# Reshaping an antibody's interface with a primosomal protein N' domain

The target was the 3' DNA-binding domain-containing primosomal protein N' sequence from unclassified Betaproteobacteria, and the binder was an antibody Fv.

Target sequence: MFTLEIGQELEFIEPTHTEDGVLIPKGTRVRVGFIMPELLESNVTLVVLSGKLPETLTVPRHIVTVHCRPIQKAG

Starting design: VH: EVQLLESGGGLVQPGGSLRLSCAASGFTFSIYLMSWVRQAPGKGLEWVSAISGRRGGTYYADSVKGRFTISRDNSKNTLYLQMNSLRAEDTAVYYCAKDQGFFDYWGQGTLVTVSS VL: DIQMTQSPSSLSASVGDRVTITCRASQSIKLYLNWYQQKPGKAPKLLIYAADLLRSGVPSRFSGSGSGTDFTLTISSLQPEDFATYYCQQGYGSFPYTFGQGTKVEIK

This is the structural model for those sequences.
Amino acid sequence: MFTLEIGQELEFIEPTHTEDGVLIPKGTRVRVGFIMPELLESNVTLVVLSGKLPETLTVPRHIVTVHCRPIQKAG
Amino acid sequence: EVQLLESGGGLVQPGGSLRLSCAASGFTFSIYLMSWVRQAPGKGLEWVSAISGRRGGTYYADSVKGRFTISRDNSKNTLYLQMNSLRAEDTAVYYCAKDQGFFDYWGQGTLVTVSS
Amino acid sequence: DIQMTQSPSSLSASVGDRVTITCRASQSIKLYLNWYQQKPGKAPKLLIYAADLLRSGVPSRFSGSGSGTDFTLTISSLQPEDFATYYCQQGYGSFPYTFGQGTKVEIK
Repeated sequence: MFTLEIGQELEFIEPTHTEDGVLIPKGTRVRVGFIMPELLESNVTLVVLSGKLPETLTVPRHIVTVHCRPIQKAG
Repeated sequence: EVQLLESGGGLVQPGGSLRLSCAASGFTFSIYLMSWVRQAPGKGLEWVSAISGRRGGTYYADSVKGRFTISRDNSKNTLYLQMNSLRAEDTAVYYCAKDQGFFDYWGQGTLVTVSS
Repeated sequence: DIQMTQSPSSLSASVGDRVTITCRASQSIKLYLNWYQQKPGKAPKLLIYAADLLRSGVPSRFSGSGSGTDFTLTISSLQPEDFATYYCQQGYGSFPYTFGQGTKVEIK
């Protein structure tokens, strides 16, 4: 279990279908670009770092916390 | 191709009402937050209102709270702004924007002029 | 509410100049800072989101930096099409979103 924060880099550990119909492969690296207050909206905006998907992805918060893991930041 | 098209602007007397519409296409409208942003002539940008995509909250700037009502019809891919008790300071171009915390797509705007 | 203060309000520059615009938030907004370009009679266009991420299709001469309260938009070599008004906007936490007052970049 991890806490979502803007600017955090994540990796998908499970293949994920977005509600927009985009397939996100396992291993896709993203940066958290926007998080609405938890009570107000369920979506997280993710910015794709790997280049073969739409520039941004919209994924429900609970899916991100289950299907992703944080990437260790360098120094 | 994402498109947003505002309509319903015009000239109205102080105290009057207008309803703005924004027709959306090219994306899954029902899952996105949508916002109205306005710009008075020669002035900067001011956020007005937002509505969640999943039938949630509505949110308003203090300057319009109690007078404006944001709504959406997800079956018609349409965003609305009901503006009541209009004042001269509400004169502006009103933009519809797709909202992810940043506004990646904007309509071309519709002008509302409140004048006697 | 979070106040956003841009500096300068206007500037004159020549093609090829390096242009720097700053934006200061009245409290930390972490990385929740976006930059827009607007030309007369047109809707704003998103240039940079989340402080430093360049939107697809925006020229690489545009860059963003900063975190917390202090943010910078830089145009490394100003081009004729870059004469416009630039706005910062915070999307942090709760509403309202707020914009800086704008920076008008004019040709000299």

All structures and binding effects described here were computed, not measured. Binder residues carry H: (heavy chain) or L: (light chain), target residues have no prefix, and numbering is sequential along each chain.

In the starting model, the heavy chain made the polar contacts. H:Thr28 and H:Tyr32 hydrogen-bonded to Asp20, H:Arg54 formed a salt bridge with Glu19 and a hydrogen bond to Asn43, and H:Gln100 bonded to Thr45, against which H:Phe102 rested. H:Leu33 and L:Phe95 lay against Met36, while L:Leu31 and L:Tyr32 covered Ile6, the tyrosine also reaching Phe34. This design was the first lead, and each trial mutated the current lead.

## Trial 1: H:S52R + L:Y32R + L:Y49R

What H:S52R + L:Y32R + L:Y49R did, by prediction, was reduce binding sharply. L:Tyr32 had covered Ile6 and Phe34, while H:Ser52 grazed Glu41 and framework residue L:Tyr49 grazed Val47 and Thr56. The variant could not be placed reliably. Long, charged arginines probably suited the hydrophobic surfaces poorly.

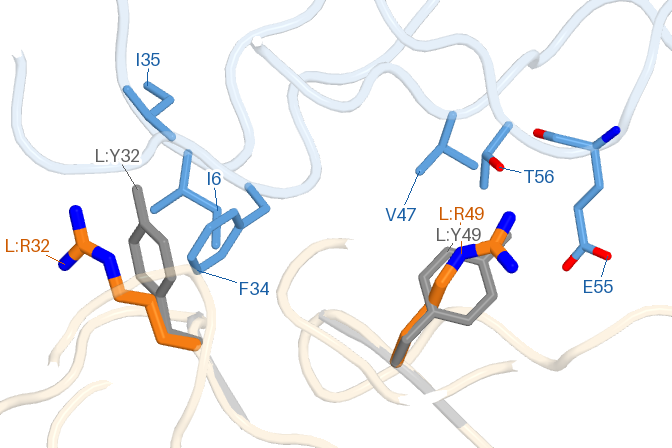
L:Y49R and L:Y32R near target Ile6, Phe34 and Val47, with old side chains gray, new ones orange and target residues blue. Each close-up shows one of several predicted models, with close polar atoms joined by dashes; the description keeps to bonds found in a majority of the models.

## Trial 2: H:Y59W + L:L31F + L:Y49L

In terms of predicted binding, H:Y59W + L:L31F + L:Y49L was a large step backward. H:Tyr59 had no steady contact, L:Leu31 lay against Ile6, and L:Tyr49 only brushed the target. No trustworthy pose emerged, so crowding by the larger rings could not be distinguished from loss of the framework tyrosine.

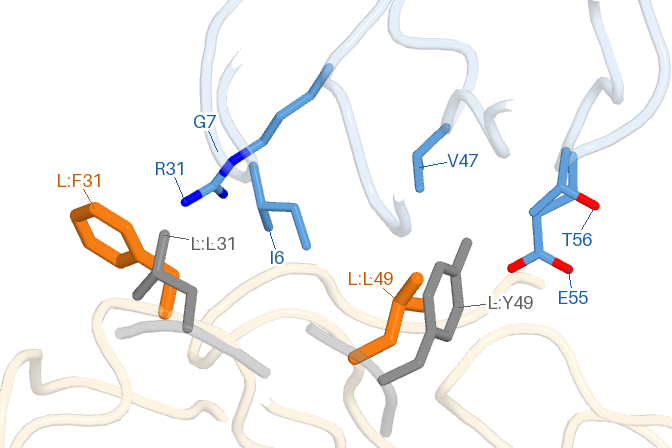
L:Y49L and L:L31F near target Ile6, Val47 and Thr56.

## Trial 3: H:F102Y

Applied to this binder, H:F102Y was predicted to be beneficial. The CDR-H3 phenylalanine had rested on Thr45. Tyrosine kept that contact, added a hydrogen bond to Thr45 and also lay against Phe34. A ring bearing a hydroxyl plausibly suited this boundary between aromatic and polar surface. The variant became the current lead.

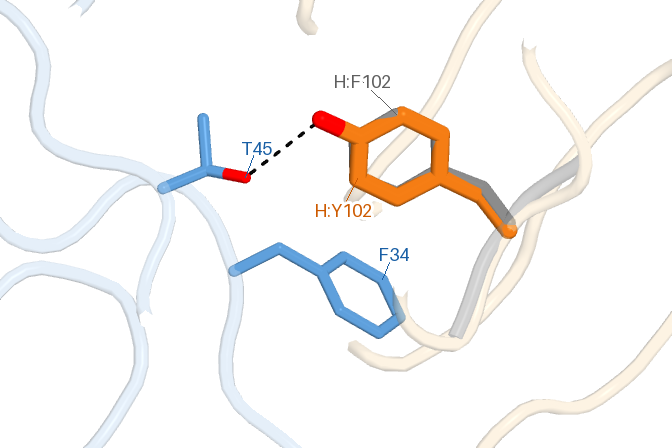
H:F102Y beside target Phe34 and Thr45.

## Trial 4: H:I31T + L:L53I

Carrying H:I31T + L:L53I, the binder was expected to bind worse than the current lead. H:Thr31 kept isoleucine's contact with Glu19 and its backbone bond to Asn43, and added a hydrogen bond to Glu19. L:Ile53 sat on Gly33 as leucine had. These contacts did not explain the decline, and the pair was dropped.

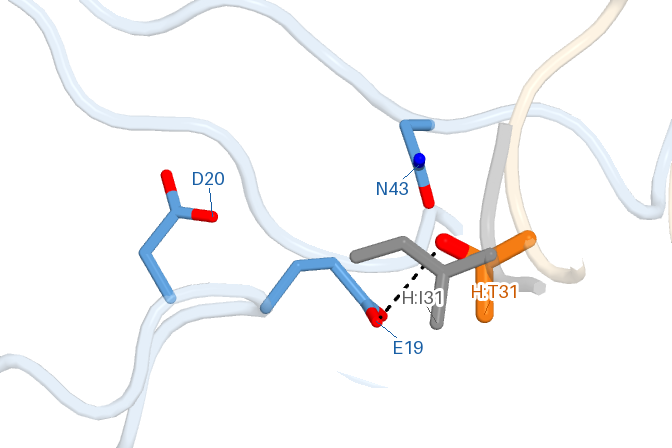
H:I31T near target Glu19, Asp20 and Asn43.

## Trial 5: H:T28I + L:K30G + L:Y92A

Here H:T28I + L:K30G + L:Y92A was examined, and predicted binding was diminished. Lacking a hydroxyl, H:Ile28 lost threonine's bond to Asp20, and L:Gly30 gave up the lead's lysine salt bridge with Glu5. Position L:92 had no steady contact either way. Hydrogen bonds from other residues to Thr45, Glu5 and Glu38 also vanished, suggesting a cumulative loss of polar anchoring.

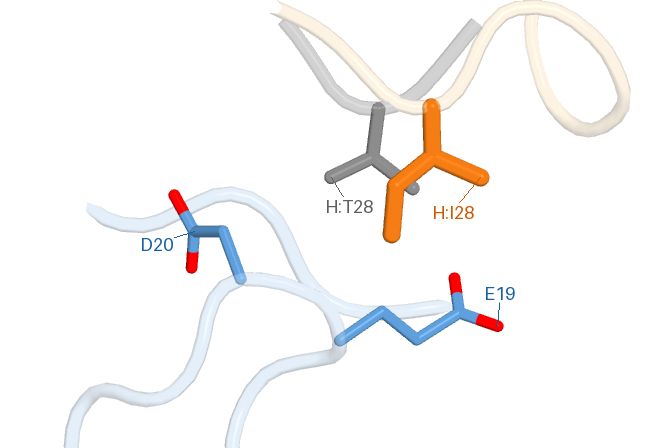
H:T28I near target Glu19 and Asp20.

## Trial 6: H:G101K

For this binder, H:G101K hindered binding in the model. Lysine pressed against Phe34 and Met36, which the CDR-H3 glycine had only skimmed. New contacts appeared with Asp20, Leu40 and Glu41, but the bonds from H:Tyr102 to Thr45 and H:Ser52 to Glu41 broke, and H:Leu33 left Leu39. A bulky, charged residue on this nonpolar surface may have displaced its neighbours.

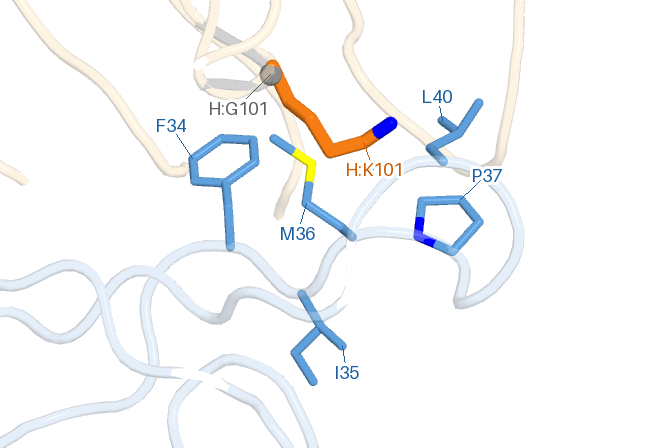
H:G101K near target Phe34, Met36 and Pro37.

## Trial 7: H:R55K

What H:R55K did, basically, was leave predicted binding as it was. Both residues lay against Glu41, and lysine added a hydrogen bond through its backbone. Either positive side chain seemed acceptable beside this acid, and the current lead kept arginine.

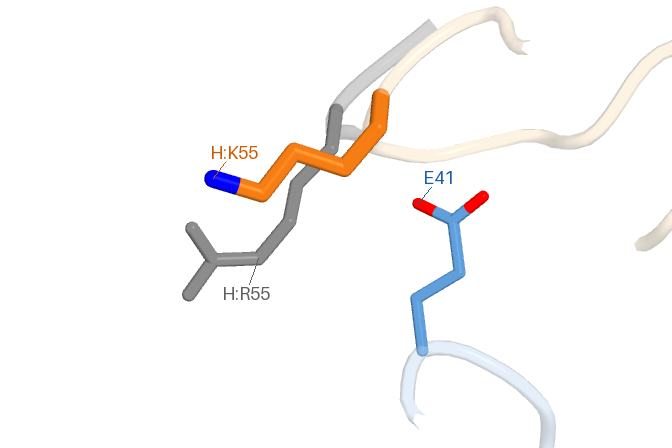
H:R55K beside target Glu41.

## Trial 8: H:I31T + H:L33A + H:G57N

In terms of computed binding, H:I31T + H:L33A + H:G57N was an improvement over the current lead. H:Leu33 had touched Met36 and Leu39, whereas the smaller alanine met Leu40, as H:Ala50 and H:Ser52 now did too. H:Thr31 preserved the Glu19 and Asn43 contacts, and the light touch at H:57 moved from Glu41 to Leu39 and Leu40.

Trimming the leucine may have opened a pocket for Leu40, although that mutation was not tested alone. The gain came despite losing the H:Ser52–Glu41, H:Gln100–Thr45 and L:Lys30–Glu5 interactions. All three mutations were carried forward.

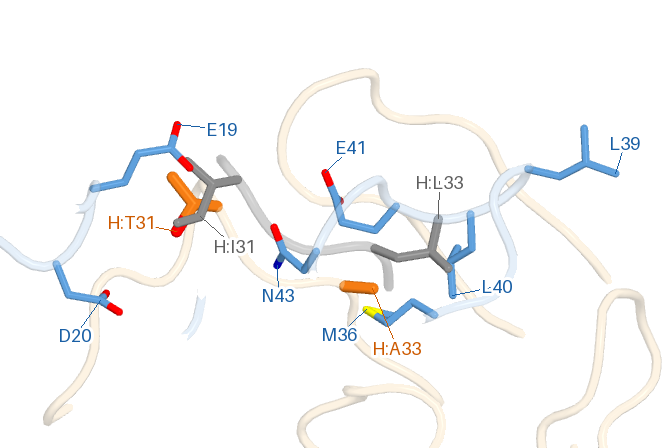
H:I31T and H:L33A near target Glu19, Met36, Leu39 and Leu40.

## Trial 9: L:R55E + L:F95I

Applied to this binder, L:R55E + L:F95I was predicted to favor binding. Position L:55 made no steady contact with either charge. L:Phe95 had rested on Leu40, which isoleucine only grazed, and L:Tyr97 took up contact there. Repacking around Leu40 may have helped, though an indirect effect of the charge reversal remained possible. Both mutations entered the current lead.

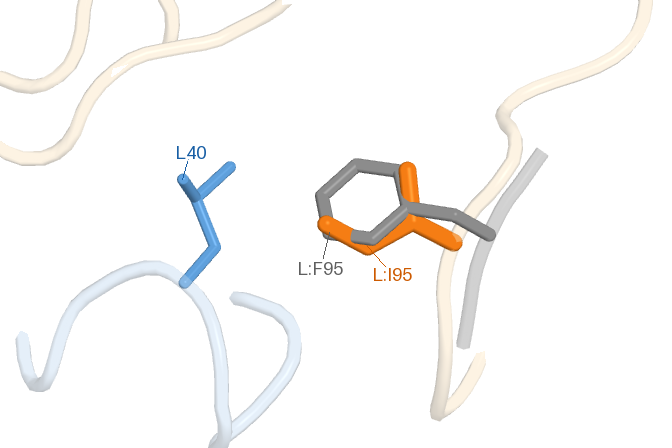
L:F95I near target Leu40.

## Trial 10: L:Y32F + L:S56D

Carrying L:Y32F + L:S56D, the binder was expected to bind far worse than the current lead. L:Tyr32 had covered Ile6, Phe34 and Ile35, and L:Ser56 had hydrogen-bonded to Glu55. The variant found no dependable pose. Aspartate could have repelled Glu55, but the missing tyrosine hydroxyl might also have mattered.

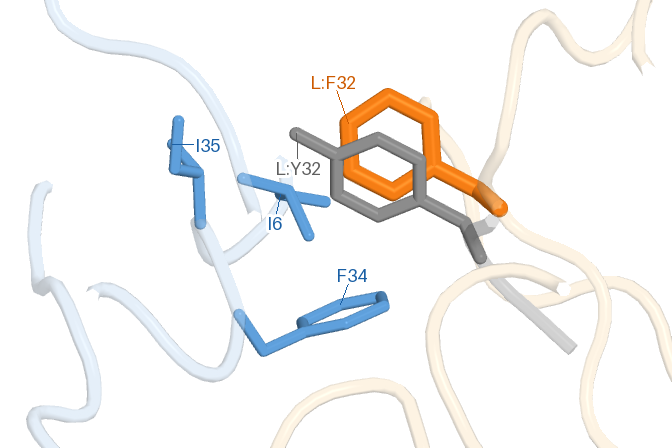
L:Y32F near target Ile6, Phe34 and Ile35.

## Trial 11: L:L31I + L:Y49Q

Here L:L31I + L:Y49Q was examined, and modelled binding was greatly diminished. In the current lead, L:Leu31 touched Ile6 and L:Tyr49 lay across Gly33 and Phe34. The variant's placement was uncertain. Glycine leaves the target backbone exposed, a surface that a flat ring probably covered better than flexible, polar glutamine could, although the altered branching at L:31 may have contributed.

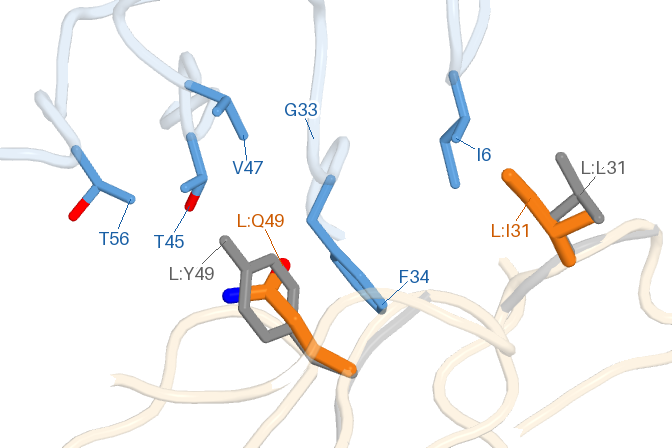
L:Y49Q and L:L31I near target Ile6, Gly33 and Phe34.

## Trial 12: H:Q100L + L:Y49S + L:G91Y

For this binder, H:Q100L + L:Y49S + L:G91Y severely hindered predicted binding. Leucine could not supply H:Gln100's hydrogen bond to Thr58, serine removed the ring over Gly33 and Phe34, and tyrosine added bulk where L:Gly91 had skirted Phe34 and Pro37. With no reliable pose, any of the three could have been responsible.

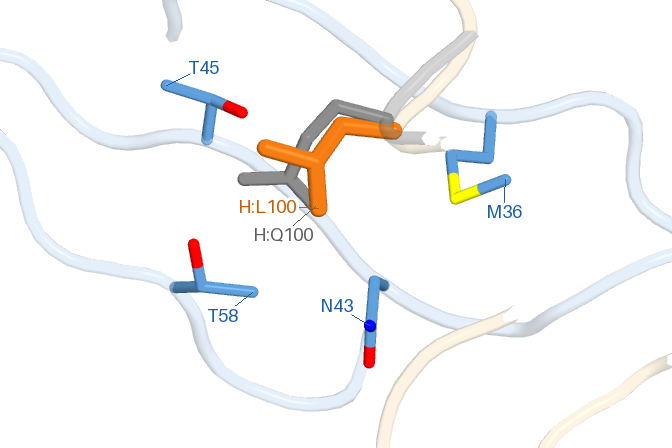
H:Q100L near target Asn43, Thr45 and Thr58.

## Trial 13: H:T31I + H:Y102F

What H:T31I + H:Y102F did, in the model, was leave binding about the same. Both mutations restored starting residues. H:Ile31 kept the Glu19 and Asn43 contacts, and H:Phe102 stayed on Phe34 and Thr45 without the hydrogen bond. The hydroxyl thus appeared dispensable in this later setting, unless the two changes offset each other. The current lead was retained.

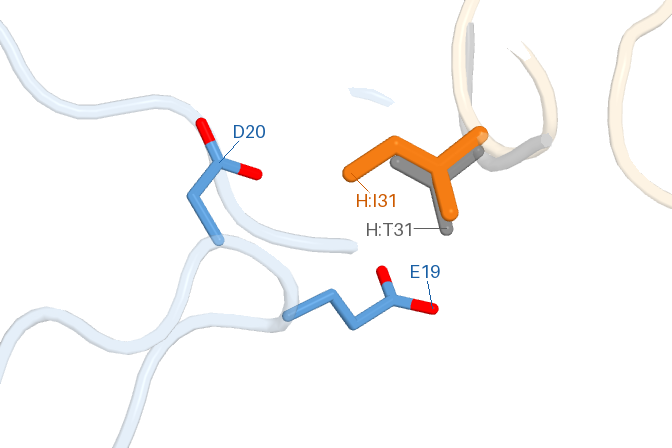
H:T31I near target Glu19 and Asp20.

## Trial 14: H:R54V + H:Y102L

In terms of expected binding, H:R54V + H:Y102L was a major step backward. H:Arg54 had formed salt bridges with Glu19 and Glu41 and bonded to Asn43, while short, uncharged valine merely brushed Glu41. H:Leu102 kept Phe34 but lost Thr45. The H:Thr31–Asn43 and H:Ala33–Leu40 contacts also disappeared, though H:Gln100 settled against Thr58. Losing the charge between two glutamates was a likely cause, but was not isolated.

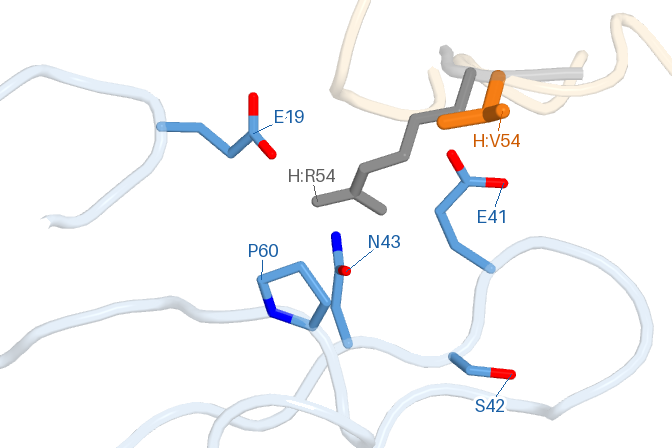
H:R54V near target Glu19, Glu41 and Asn43.

## Trial 15: L:G91I

Applied to this binder, L:G91I was predicted to be detrimental. Isoleucine packed against Phe34 and Pro37, which the CDR-L3 glycine had scarcely reached. However, L:Tyr32 lost Ile35, L:Asn34 lost Phe34 and L:Tyr97 lost Pro37. The branched side chain apparently made its own contacts at its neighbours' expense.

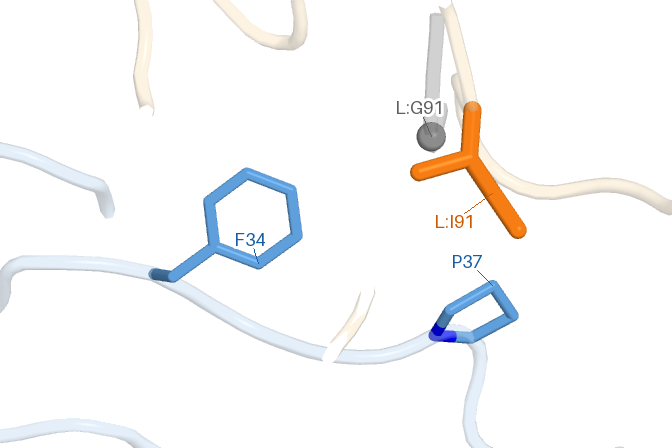
L:G91I beside target Phe34 and Pro37.

## Trial 16: L:G93N

Carrying L:G93N, the binder was expected to bind much like the current lead. Glycine had grazed Pro37 and Glu38, and asparagine grazed only Pro37. L:Ser94 gained contact with Pro37 and Leu40, while L:Asn34 left Phe34 and L:Tyr97 left Pro37. These exchanges seemed to balance, and the mutation was not adopted.

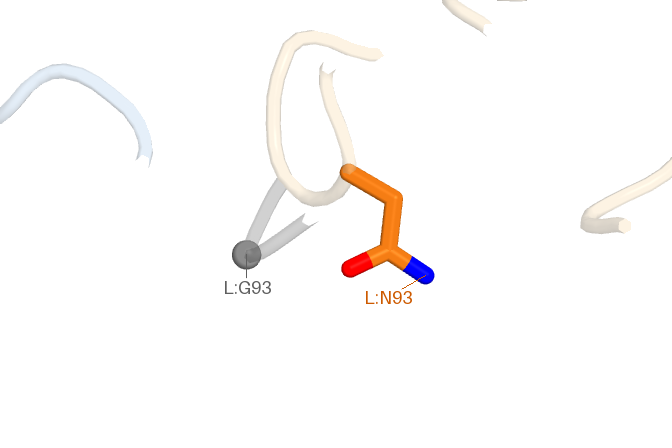
L:G93N, with no target residue close enough to be drawn.

## Trial 17: L:Y32R + L:Y49I

Here L:Y32R + L:Y49I was examined, and computed binding was strongly diminished. L:Arg32 retained Phe34 and Ile35 and bonded to the Ile35 backbone, but lost Ile6. L:Ile49 touched Phe34 without covering Gly33. The new hydrogen bond apparently could not make up for the broad coverage of two aromatic rings.

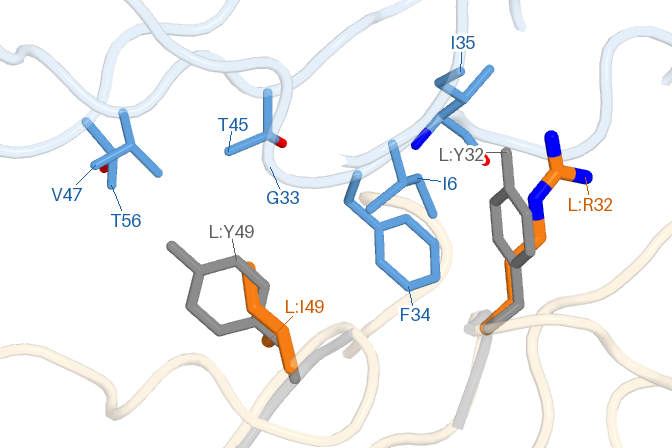
L:Y32R and L:Y49I near target Ile6, Gly33, Phe34 and Ile35.

## Trial 18: H:Y32W + H:Y59S + L:L31R

For this binder, H:Y32W + H:Y59S + L:L31R greatly hindered predicted binding. H:Trp32 stayed on Thr58 but lost tyrosine's hydrogen bond and packing with Asp20. H:Tyr59 had bonded to the Leu39 backbone and covered Leu39 and Leu40, none of which serine maintained. L:Arg31 still touched Ile6. Elsewhere, H:Gln100 switched its bond from Thr58 to Thr45, H:Thr31 lost Asn43 and H:Tyr102 lost its packing on Thr45. Removing the two tyrosines probably loosened the heavy chain's hold.

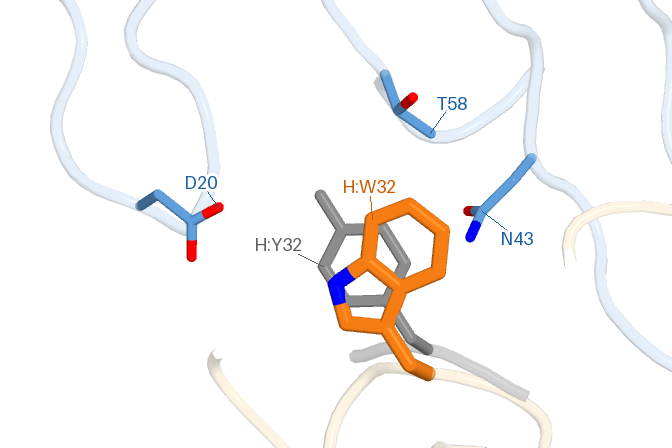
H:Y32W near target Asp20, Asn43 and Thr58.

## The final design

The best design was the one from trial 9, carrying H:I31T + H:L33A + H:G57N + H:F102Y + L:R55E + L:F95I. It was predicted to bind far better than the starting design, with a confidently modelled interface.

Final design: VH: EVQLLESGGGLVQPGGSLRLSCAASGFTFSTYAMSWVRQAPGKGLEWVSAISGRRGNTYYADSVKGRFTISRDNSKNTLYLQMNSLRAEDTAVYYCAKDQGYFDYWGQGTLVTVSS VL: DIQMTQSPSSLSASVGDRVTITCRASQSIKLYLNWYQQKPGKAPKLLIYAADLLESGVPSRFSGSGSGTDFTLTISSLQPEDFATYYCQQGYGSIPYTFGQGTKVEIK

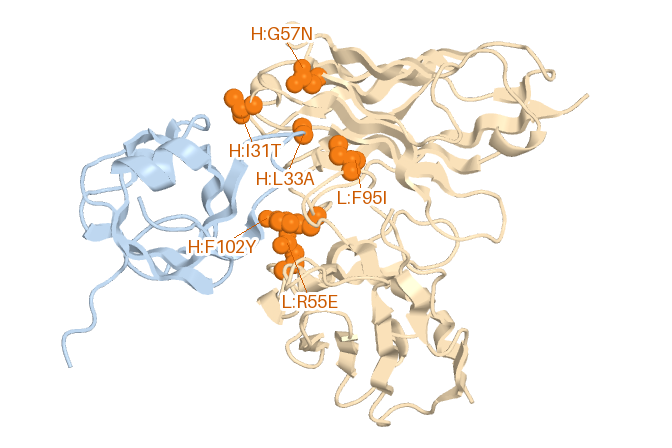
The final complex, with the target pale blue, the binder pale orange and side chains differing from the start as orange spheres.

## What this target wants from a binder

The predictions favored aromatic cover for the strand at Gly33, Phe34 and Ile35 and for nearby Ile6, supplied by L:Tyr32, L:Tyr49 and H:Tyr102 with help from L:Leu31. Every variant replacing either of those light-chain tyrosines fared far worse, though always alongside other mutations. At H:102, tyrosine helped early, while phenylalanine later seemed adequate.

At the acidic loops, the models favored a positive charge and hydrogen-bond donors: H:Arg54 between Glu19 and Glu41, H:Thr28 and H:Tyr32 at Asp20, and L:Ser56 at Glu55. Polar H:Gln100 served Thr58. Leu40 appeared best housed among small residues at H:33, H:50 and H:52, flanked by H:Tyr59 and L:Tyr97.

The predictions argued against bulky replacements for H:Gly101 and L:Gly91, against trading the interface rings for charged or smaller side chains, and probably against an acid facing Glu55. A new contact tended to be of little use when it displaced those already in place.